Mutating a nanobody against a Hexamita EF-hand protein

The target is an EF-hand domain-containing protein from Hexamita inflata.

Target sequence: MGASNSANLDINALERAFKLFDENGNKTICSTEFANTMKELNGYVNPQLTDLCFQLVDLNGSATIDKKEFISFMSKIQSIKSPDIYDLIGCAADVNGDHKINATEIYRVYQCLGRTDIPQPMTVQEFVVKLRKGRIGGKL

Starting nanobody, numbered sequentially rather than by an antibody scheme: QVQLVESGGALVQPGGSLRLSCAASGFLVEYQTMRWYRQAPGKEREWVAGMNFVEGLPSYEDSVKGRFTISRDDARNTVYLQMNSLKPEDTAVYYCNVWIGRNYWGQGTQVTVSS

Here is the predicted structure of the unmutated complex.
Amino acid sequence: MGASNSANLDINALERAFKLFDENGNKTICSTEFANTMKELNGYVNPQLTDLCFQLVDLNGSATIDKKEFISFMSKIQSIKSPDIYDLIGCAADVNGDHKINATEIYRVYQCLGRTDIPQPMTVQEFVVKLRKGRIGGKL
Amino acid sequence: QVQLVESGGALVQPGGSLRLSCAASGFLVEYQTMRWYRQAPGKEREWVAGMNFVEGLPSYEDSVKGRFTISRDDARNTVYLQMNSLKPEDTAVYYCNVWIGRNYWGQGTQVTVSS
Repeated sequence: MGASNSANLDINALERAFKLFDENGNKTICSTEFANTMKELNGYVNPQLTDLCFQLVDLNGSATIDKKEFISFMSKIQSIKSPDIYDLIGCAADVNGDHKINATEIYRVYQCLGRTDIPQPMTVQEFVVKLRKGRIGGKL
Repeated sequence: QVQLVESGGALVQPGGSLRLSCAASGFLVEYQTMRWYRQAPGKEREWVAGMNFVEGLPSYEDSVKGRFTISRDDARNTVYLQMNSLKPEDTAVYYCNVWIGRNYWGQGTQVTVSS
């Protein structure tokens, strides 16, 4: 039986990952460091998606991700088997971690995507599926 | 079309106060993280303050904490930066910023603190 959750995301592993993202050692992760790390780890980078994810994780608006923000974010993805960038975005949008994304949270993302329609609340899973399909259809 | 227009920059003496405004159009500020940056001559643009929609709590760069206050007026779709106890080191062009698929910037407003 494959326990194929994507990574061993215990607290120690998350702290080691933070240090890898923090290229200049200043205890925060800027958007460039975040994007660089995604490129190094995955070999593929869509900068619009990595930027969106970064913006959603930056909960205090500091334009950086501190260790607490990073660990909180990564803890949300522990239950996802082999998460991709869309799964990460979904977890970042689900601020309180209740597996639902309210209309306000979705509307913020819709504005970032240039959509004008009024969203309905949905599960993180539904959101991620729609986001992934929109990427194929020429949306962000 | 997303647009940001800063205003309120002026020449002031050290210890003085200014309030900057950032009028936004093309999106609702209440749903986005709004940030202020500044750029002094010959220096890199630096983050000063931010306020995101999720928590509604402001954040500040260490050198301005206790002196600067970010706020917003959702009815006017405007973000403010109240700057008190101004120092010569605060002299810069101040920019309002939002990320909506990409970064948008205003043209900036000049603040000069000089005796």

Every structure and every change in binding described here is a computer model's prediction, not a measurement.

1. The first variant carries Gln32Asn in the nanobody's CDR1 loop, where glutamine hydrogen-bonds to the backbone of target Arg108. The mutation is predicted to impair binding, so the starting design remains the incumbent, the best so far. The model cannot place the asparagine reliably. It has the same amide on a chain one carbon shorter, and may simply fail to reach.

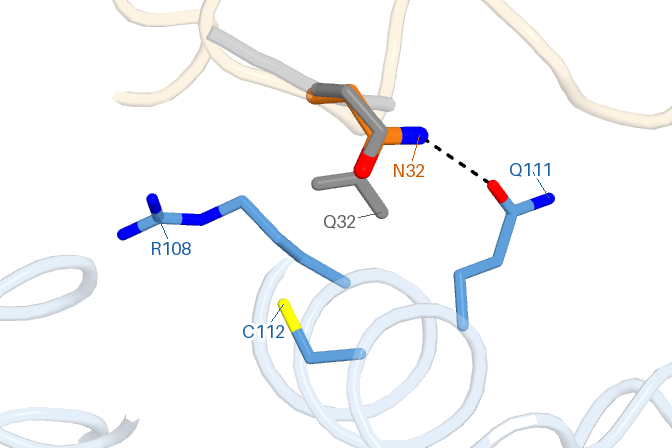
Gln32Asn near target Arg108, Gln111 and Cys112, with the old side chain in gray, the new one in orange and target residues in blue. These views use one predicted model apiece and draw its polar contacts as dashes; the discussion ignores those that don't recur across predictions.

2. Val54Ala trims a CDR2 side chain that rests against target Val95. The change is computed to be favorable, and this variant becomes the incumbent. Alanine still touches Val95, which suggests that a methyl group is enough here and fits more comfortably than branched valine.

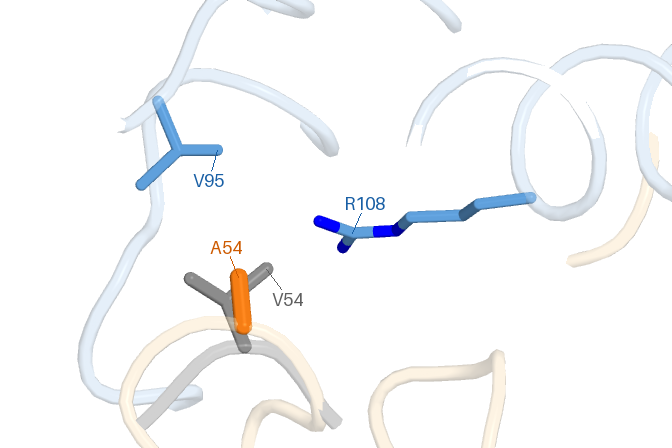
Val54Ala beside target Val95 and Arg108.

3. Arg35Lys alters a well-connected CDR1 residue. The arginine forms a salt bridge with target Asp58, hydrogen-bonds to Gln55 and the Gly61 backbone, and lies against Gly61 and Ala63. The swap is predicted to destabilize the complex severely and is dropped. Lysine's position is uncertain. It keeps the positive charge, but its amine probably cannot bridge these partners as arginine's broad, flat guanidinium group does.

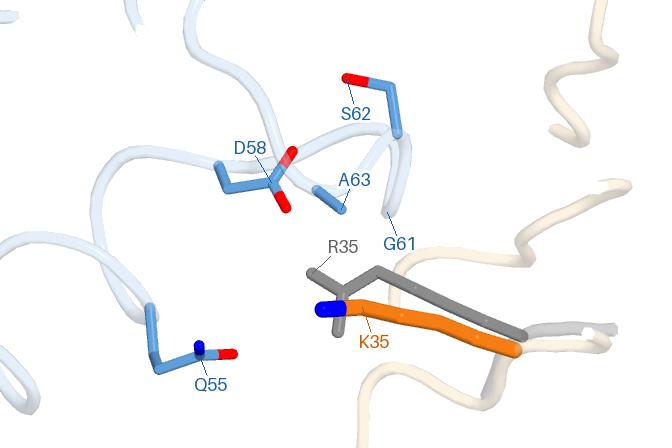
Arg35Lys among target Gln55, Asp58, Gly61, Ser62 and Ala63.

4. Tyr31Arg and Arg35Leu arrive together in CDR1. The tyrosine leans on target Thr104 and Tyr107, while the arginine holds the polar network around target Asp58. By the score, the pair is far inferior to the incumbent. Neither new residue has a dependable placement. Leucine's side chain cannot make those polar bonds, and position 31 loses its ring, but the blame cannot be divided between them.

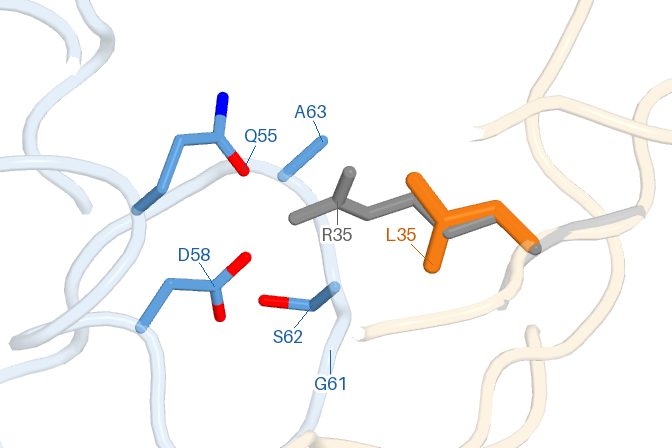
Arg35Leu, overlaid on the earlier design's pose, near target Gln55, Asp58 and Gly61.

5. Ala54Trp puts the largest side chain where the incumbent's alanine meets target Val95. It is predicted to be strongly deleterious, and alanine stays. No trustworthy arrangement emerges for the tryptophan. Since alanine also outperforms valine, limited room is the likeliest explanation.

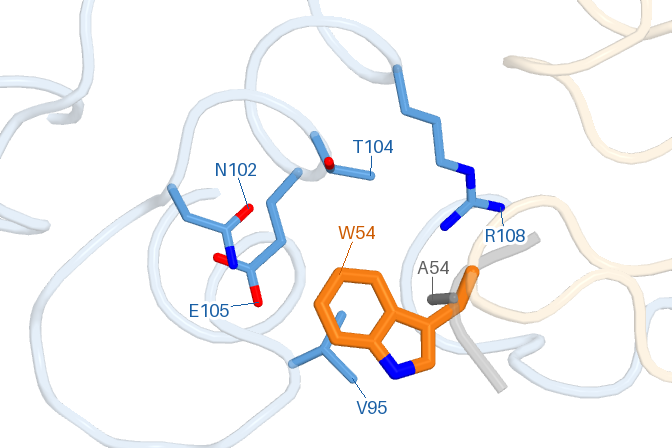
Ala54Trp with target Val95, Asn102, Thr104, Glu105 and Arg108.

6. Tyr31Asp, made alone, replaces the ring lying against target Thr104 and Tyr107 with a short, acidic side chain. This is computed to be highly unfavorable and is not kept. The aspartate's contacts are unresolved, but a small carboxylate would cover little of that surface and is costly to pull out of water.

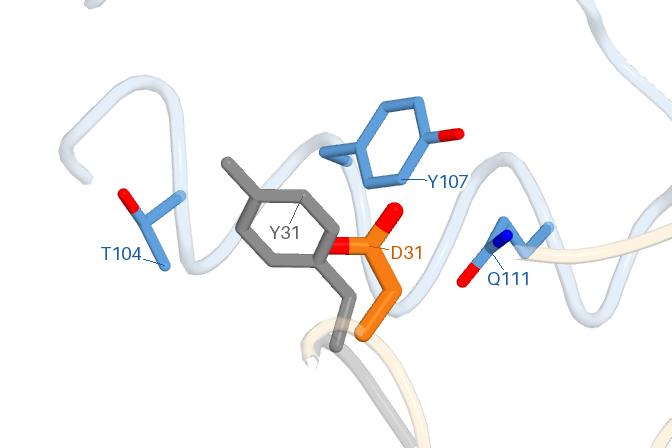
Tyr31Asp, superimposed on the earlier design's pose, beside target Thr104, Tyr107 and Gln111.

7. Phe27Tyr adds a hydroxyl to a CDR1 ring that grazes target Gln111, while Tyr31Phe removes one from the ring on target Thr104 and Tyr107. Together they are predicted to be neutral, leaving the incumbent in place. Both rings keep their contacts. Set beside the aspartate result, this suggests that position 31 depends on its aromatic ring more than its hydroxyl.

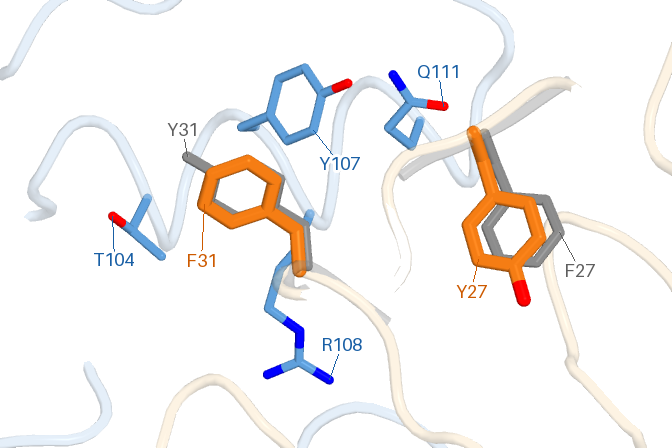
Tyr31Phe and Phe27Tyr with target Thr104, Tyr107, Arg108 and Gln111.

8. Met34Val changes a CDR1 residue with no persistent target contact, and Glu55Arg reverses the charge of a CDR2 residue lying against target Leu59. The combination is predicted to stabilize the complex, and both mutations carry forward. Val34 likewise makes no lasting contact, whereas Arg55 meets target Val95 and Glu105 and forms a salt bridge with the latter. Nearby, binder Leu57 settles against target Leu59 and Asn60, and binder Ser59 gains a backbone-to-backbone hydrogen bond with Asn60. Matching the charge of Glu105 is a plausible cause, though neither mutation is tested alone.

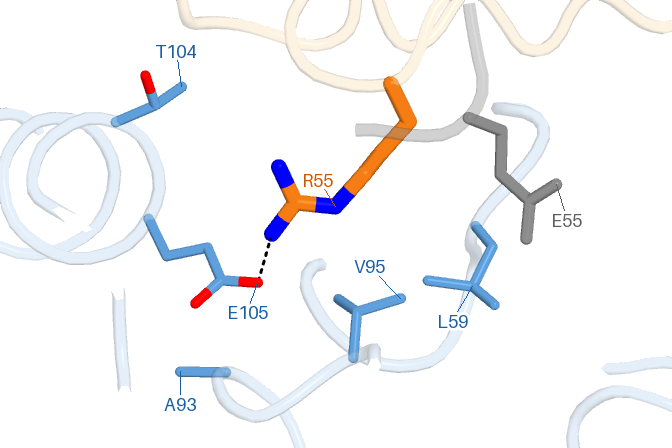
Glu55Arg near target Leu59, Val95 and Glu105.

9. Asn52Ser shortens a CDR2 residue that touches target Leu59 and hydrogen-bonds to its backbone. The variant is inferior by the score and is set aside. Serine keeps that bond and now touches target Asn60, while binder Phe53 gains contact with target Thr104 and Arg108. However, binder Leu28 leaves target Tyr107, binder Gln32 loses its bond to the Arg108 backbone, and binder Arg55 no longer nestles against target Glu105. These scattered losses may outweigh the gains.

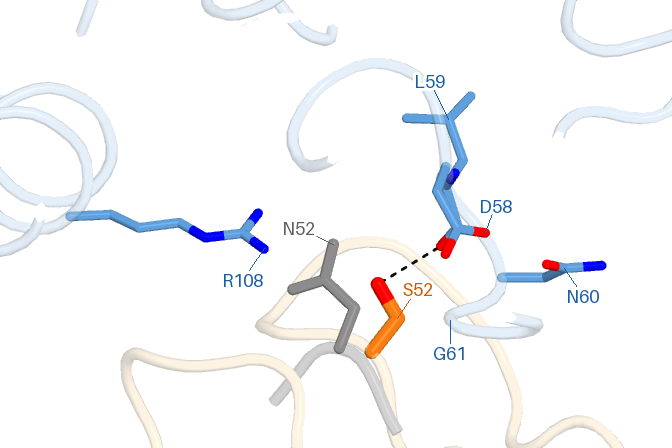
Asn52Ser beside target Asp58, Leu59, Asn60, Gly61 and Arg108.

10. Gln32Glu is paired with Ser59Leu. In the incumbent, the glutamine hydrogen-bonds to target Gln111 and the Arg108 backbone, and the CDR2 serine sits against target Asn60 and Ser62, bonding to their backbones. The pair is predicted to impair binding greatly and is discarded. Where the new residues sit is unclear. Both side chains lose the ability to donate a hydrogen bond, and leucine adds bulk, so either could be responsible.

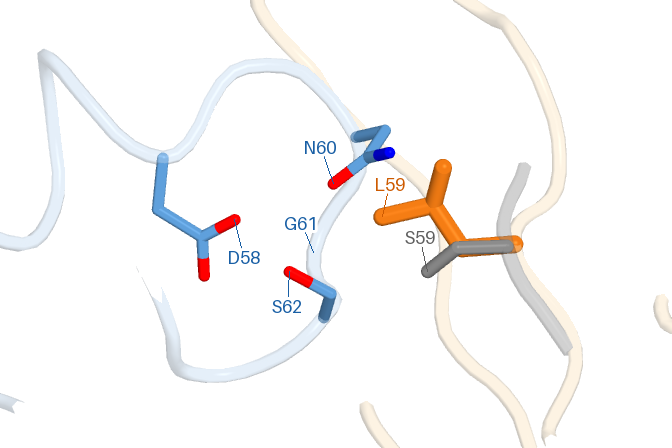
Ser59Leu, overlaid on the earlier design's pose, with target Asp58, Asn60, Gly61 and Ser62.

11. Pro58Ser replaces a CDR2 proline that only brushes target Asn60. The mutation is predicted to be beneficial and joins the incumbent. Serine's contact is just as faint, and neighboring Ser59 stops resting against target Ser62, so the contacts do not explain the gain. Releasing proline's constraint on the loop is one possibility.

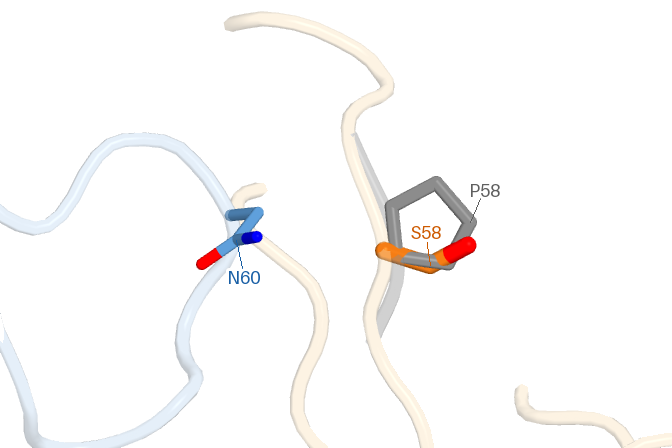
Pro58Ser next to target Asn60.

12. Ser59Gly removes the binder side chain that touches target Asn60 and hydrogen-bonds to the backbones of Asn60 and Ser62. The result is computed to be very unfavorable, so serine is retained. Only the backbone-to-backbone bond with Asn60 survives. Lost side-chain contact, a floppier loop, or both could account for the drop.

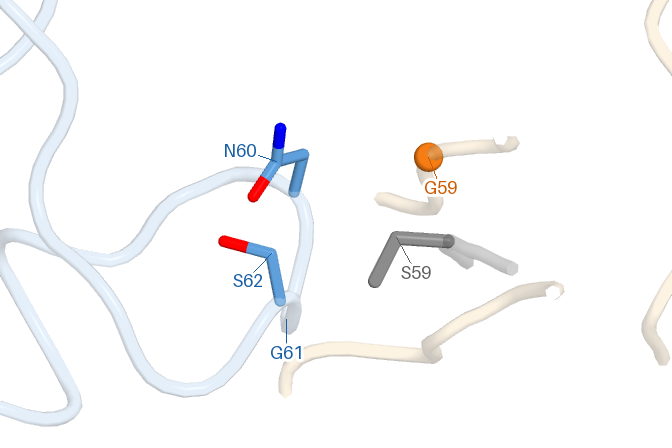
Ser59Gly against target Asn60, Gly61 and Ser62.

13. Gly101Val adds a branched side chain in CDR3, where glycine skims target Gln48, Cys112 and Leu140. It is predicted to improve binding, giving a new incumbent. Valine presses against target Leu113, and its backbone hydrogen-bonds to Gln48 and the Cys112 backbone. In CDR1, the backbones of Leu28 and Tyr31 gain bonds to target Gln111 and Arg108 respectively, and Tyr31 also leans on Arg108, although Gln32 loses its bond to Gln111. The gain probably reflects added hydrophobic contact and a better-seated loop.

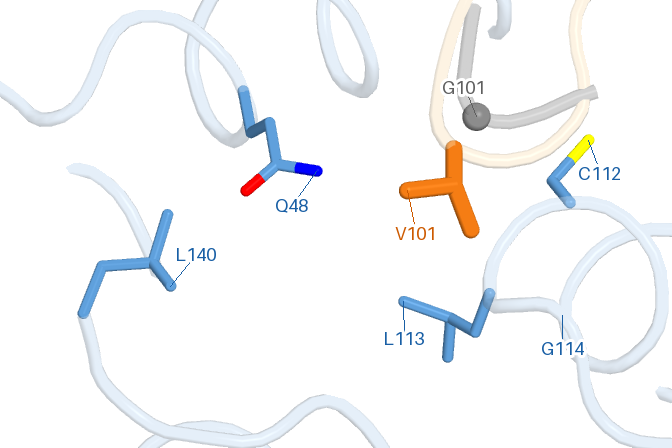
Gly101Val among target Gln48, Cys112, Leu113, Gly114 and Leu140.

14. Tyr31Glu and Ser59His change separate patches: the tyrosine covers target Thr104, Tyr107 and Arg108, and the serine touches and bonds to target Asn60 and Ser62. This variant is far inferior by the score, and the incumbent stands. Neither replacement can be located with confidence. Glutamate may repeat aspartate's trouble at position 31, but the bulky histidine could also contribute.

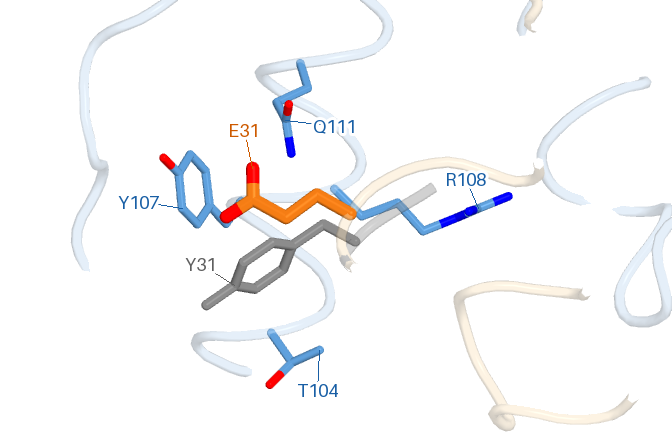
Tyr31Glu, superimposed on the earlier design's pose, near target Thr104, Tyr107, Arg108 and Gln111.

15. Ser59Asn puts an amide in place of the binder hydroxyl that bonds to the backbones of target Asn60 and Ser62. The exchange is predicted to be neutral and is not adopted. Asparagine gives up those side-chain bonds, but rests against Asn60 and pairs with it backbone to backbone. Glycine also has that backbone bond, so a side chain that touches Asn60 or steadies the loop may matter more than the hydroxyl itself.

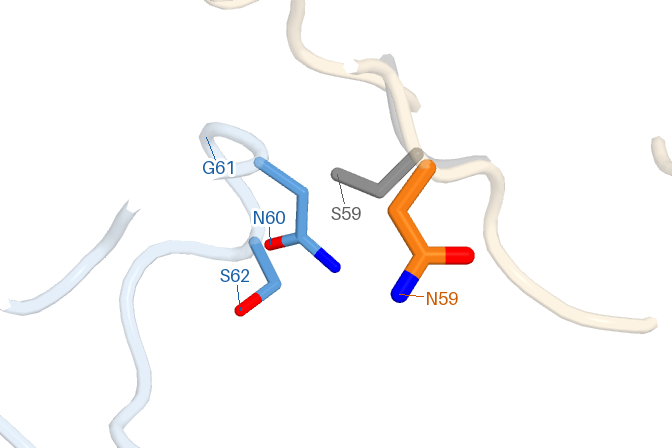
Ser59Asn beside target Asn60, Gly61 and Ser62.

The best design overall is variant 13, which carries Met34Val, Val54Ala, Glu55Arg, Pro58Ser and Gly101Val. It is far superior to the start by the score, and its interface is predicted with confidence.

Final sequence: QVQLVESGGALVQPGGSLRLSCAASGFLVEYQTVRWYRQAPGKEREWVAGMNFARGLSSYEDSVKGRFTISRDDARNTVYLQMNSLKPEDTAVYYCNVWIVRNYWGQGTQVTVSS

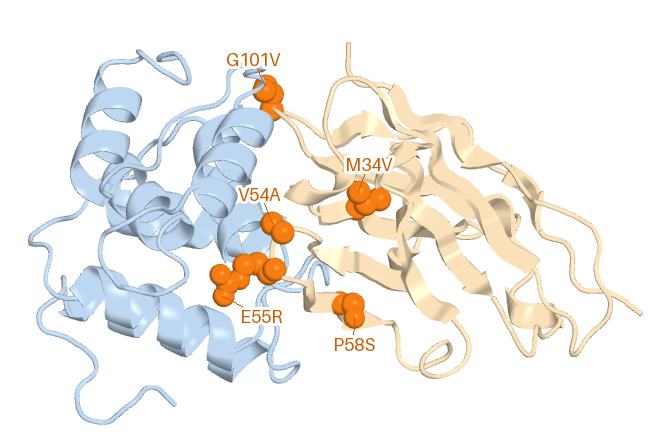
The final complex, with the target in pale blue, the nanobody in pale orange and side chains that differ from the start as orange spheres.

Against this target, the predictions favor a binder that grips the Asp58 to Ala63 loop, largely through its backbone, using Arg35, Trp47, Asn52 and Ser59. On the target helix bearing Tyr107 and Arg108, they favor an aromatic ring at binder position 31 and glutamine's reach at 32. Binder Leu28, Thr33, Leu57, Trp99 and Ile100 also contribute contacts, though, like Trp47, they are never varied.

The modelled interface also prefers a small residue at binder position 54, serine or asparagine at 59, and valine over glycine at 101, next to target Leu113. Serine is favored over proline at 58, as is arginine at 55 facing target Glu105, at least alongside binder Val34. The binder changes to avoid are an acid at 31, bulk at 54, shorter side chains at 32 or 52, glycine at 59, and replacing Arg35, even with lysine.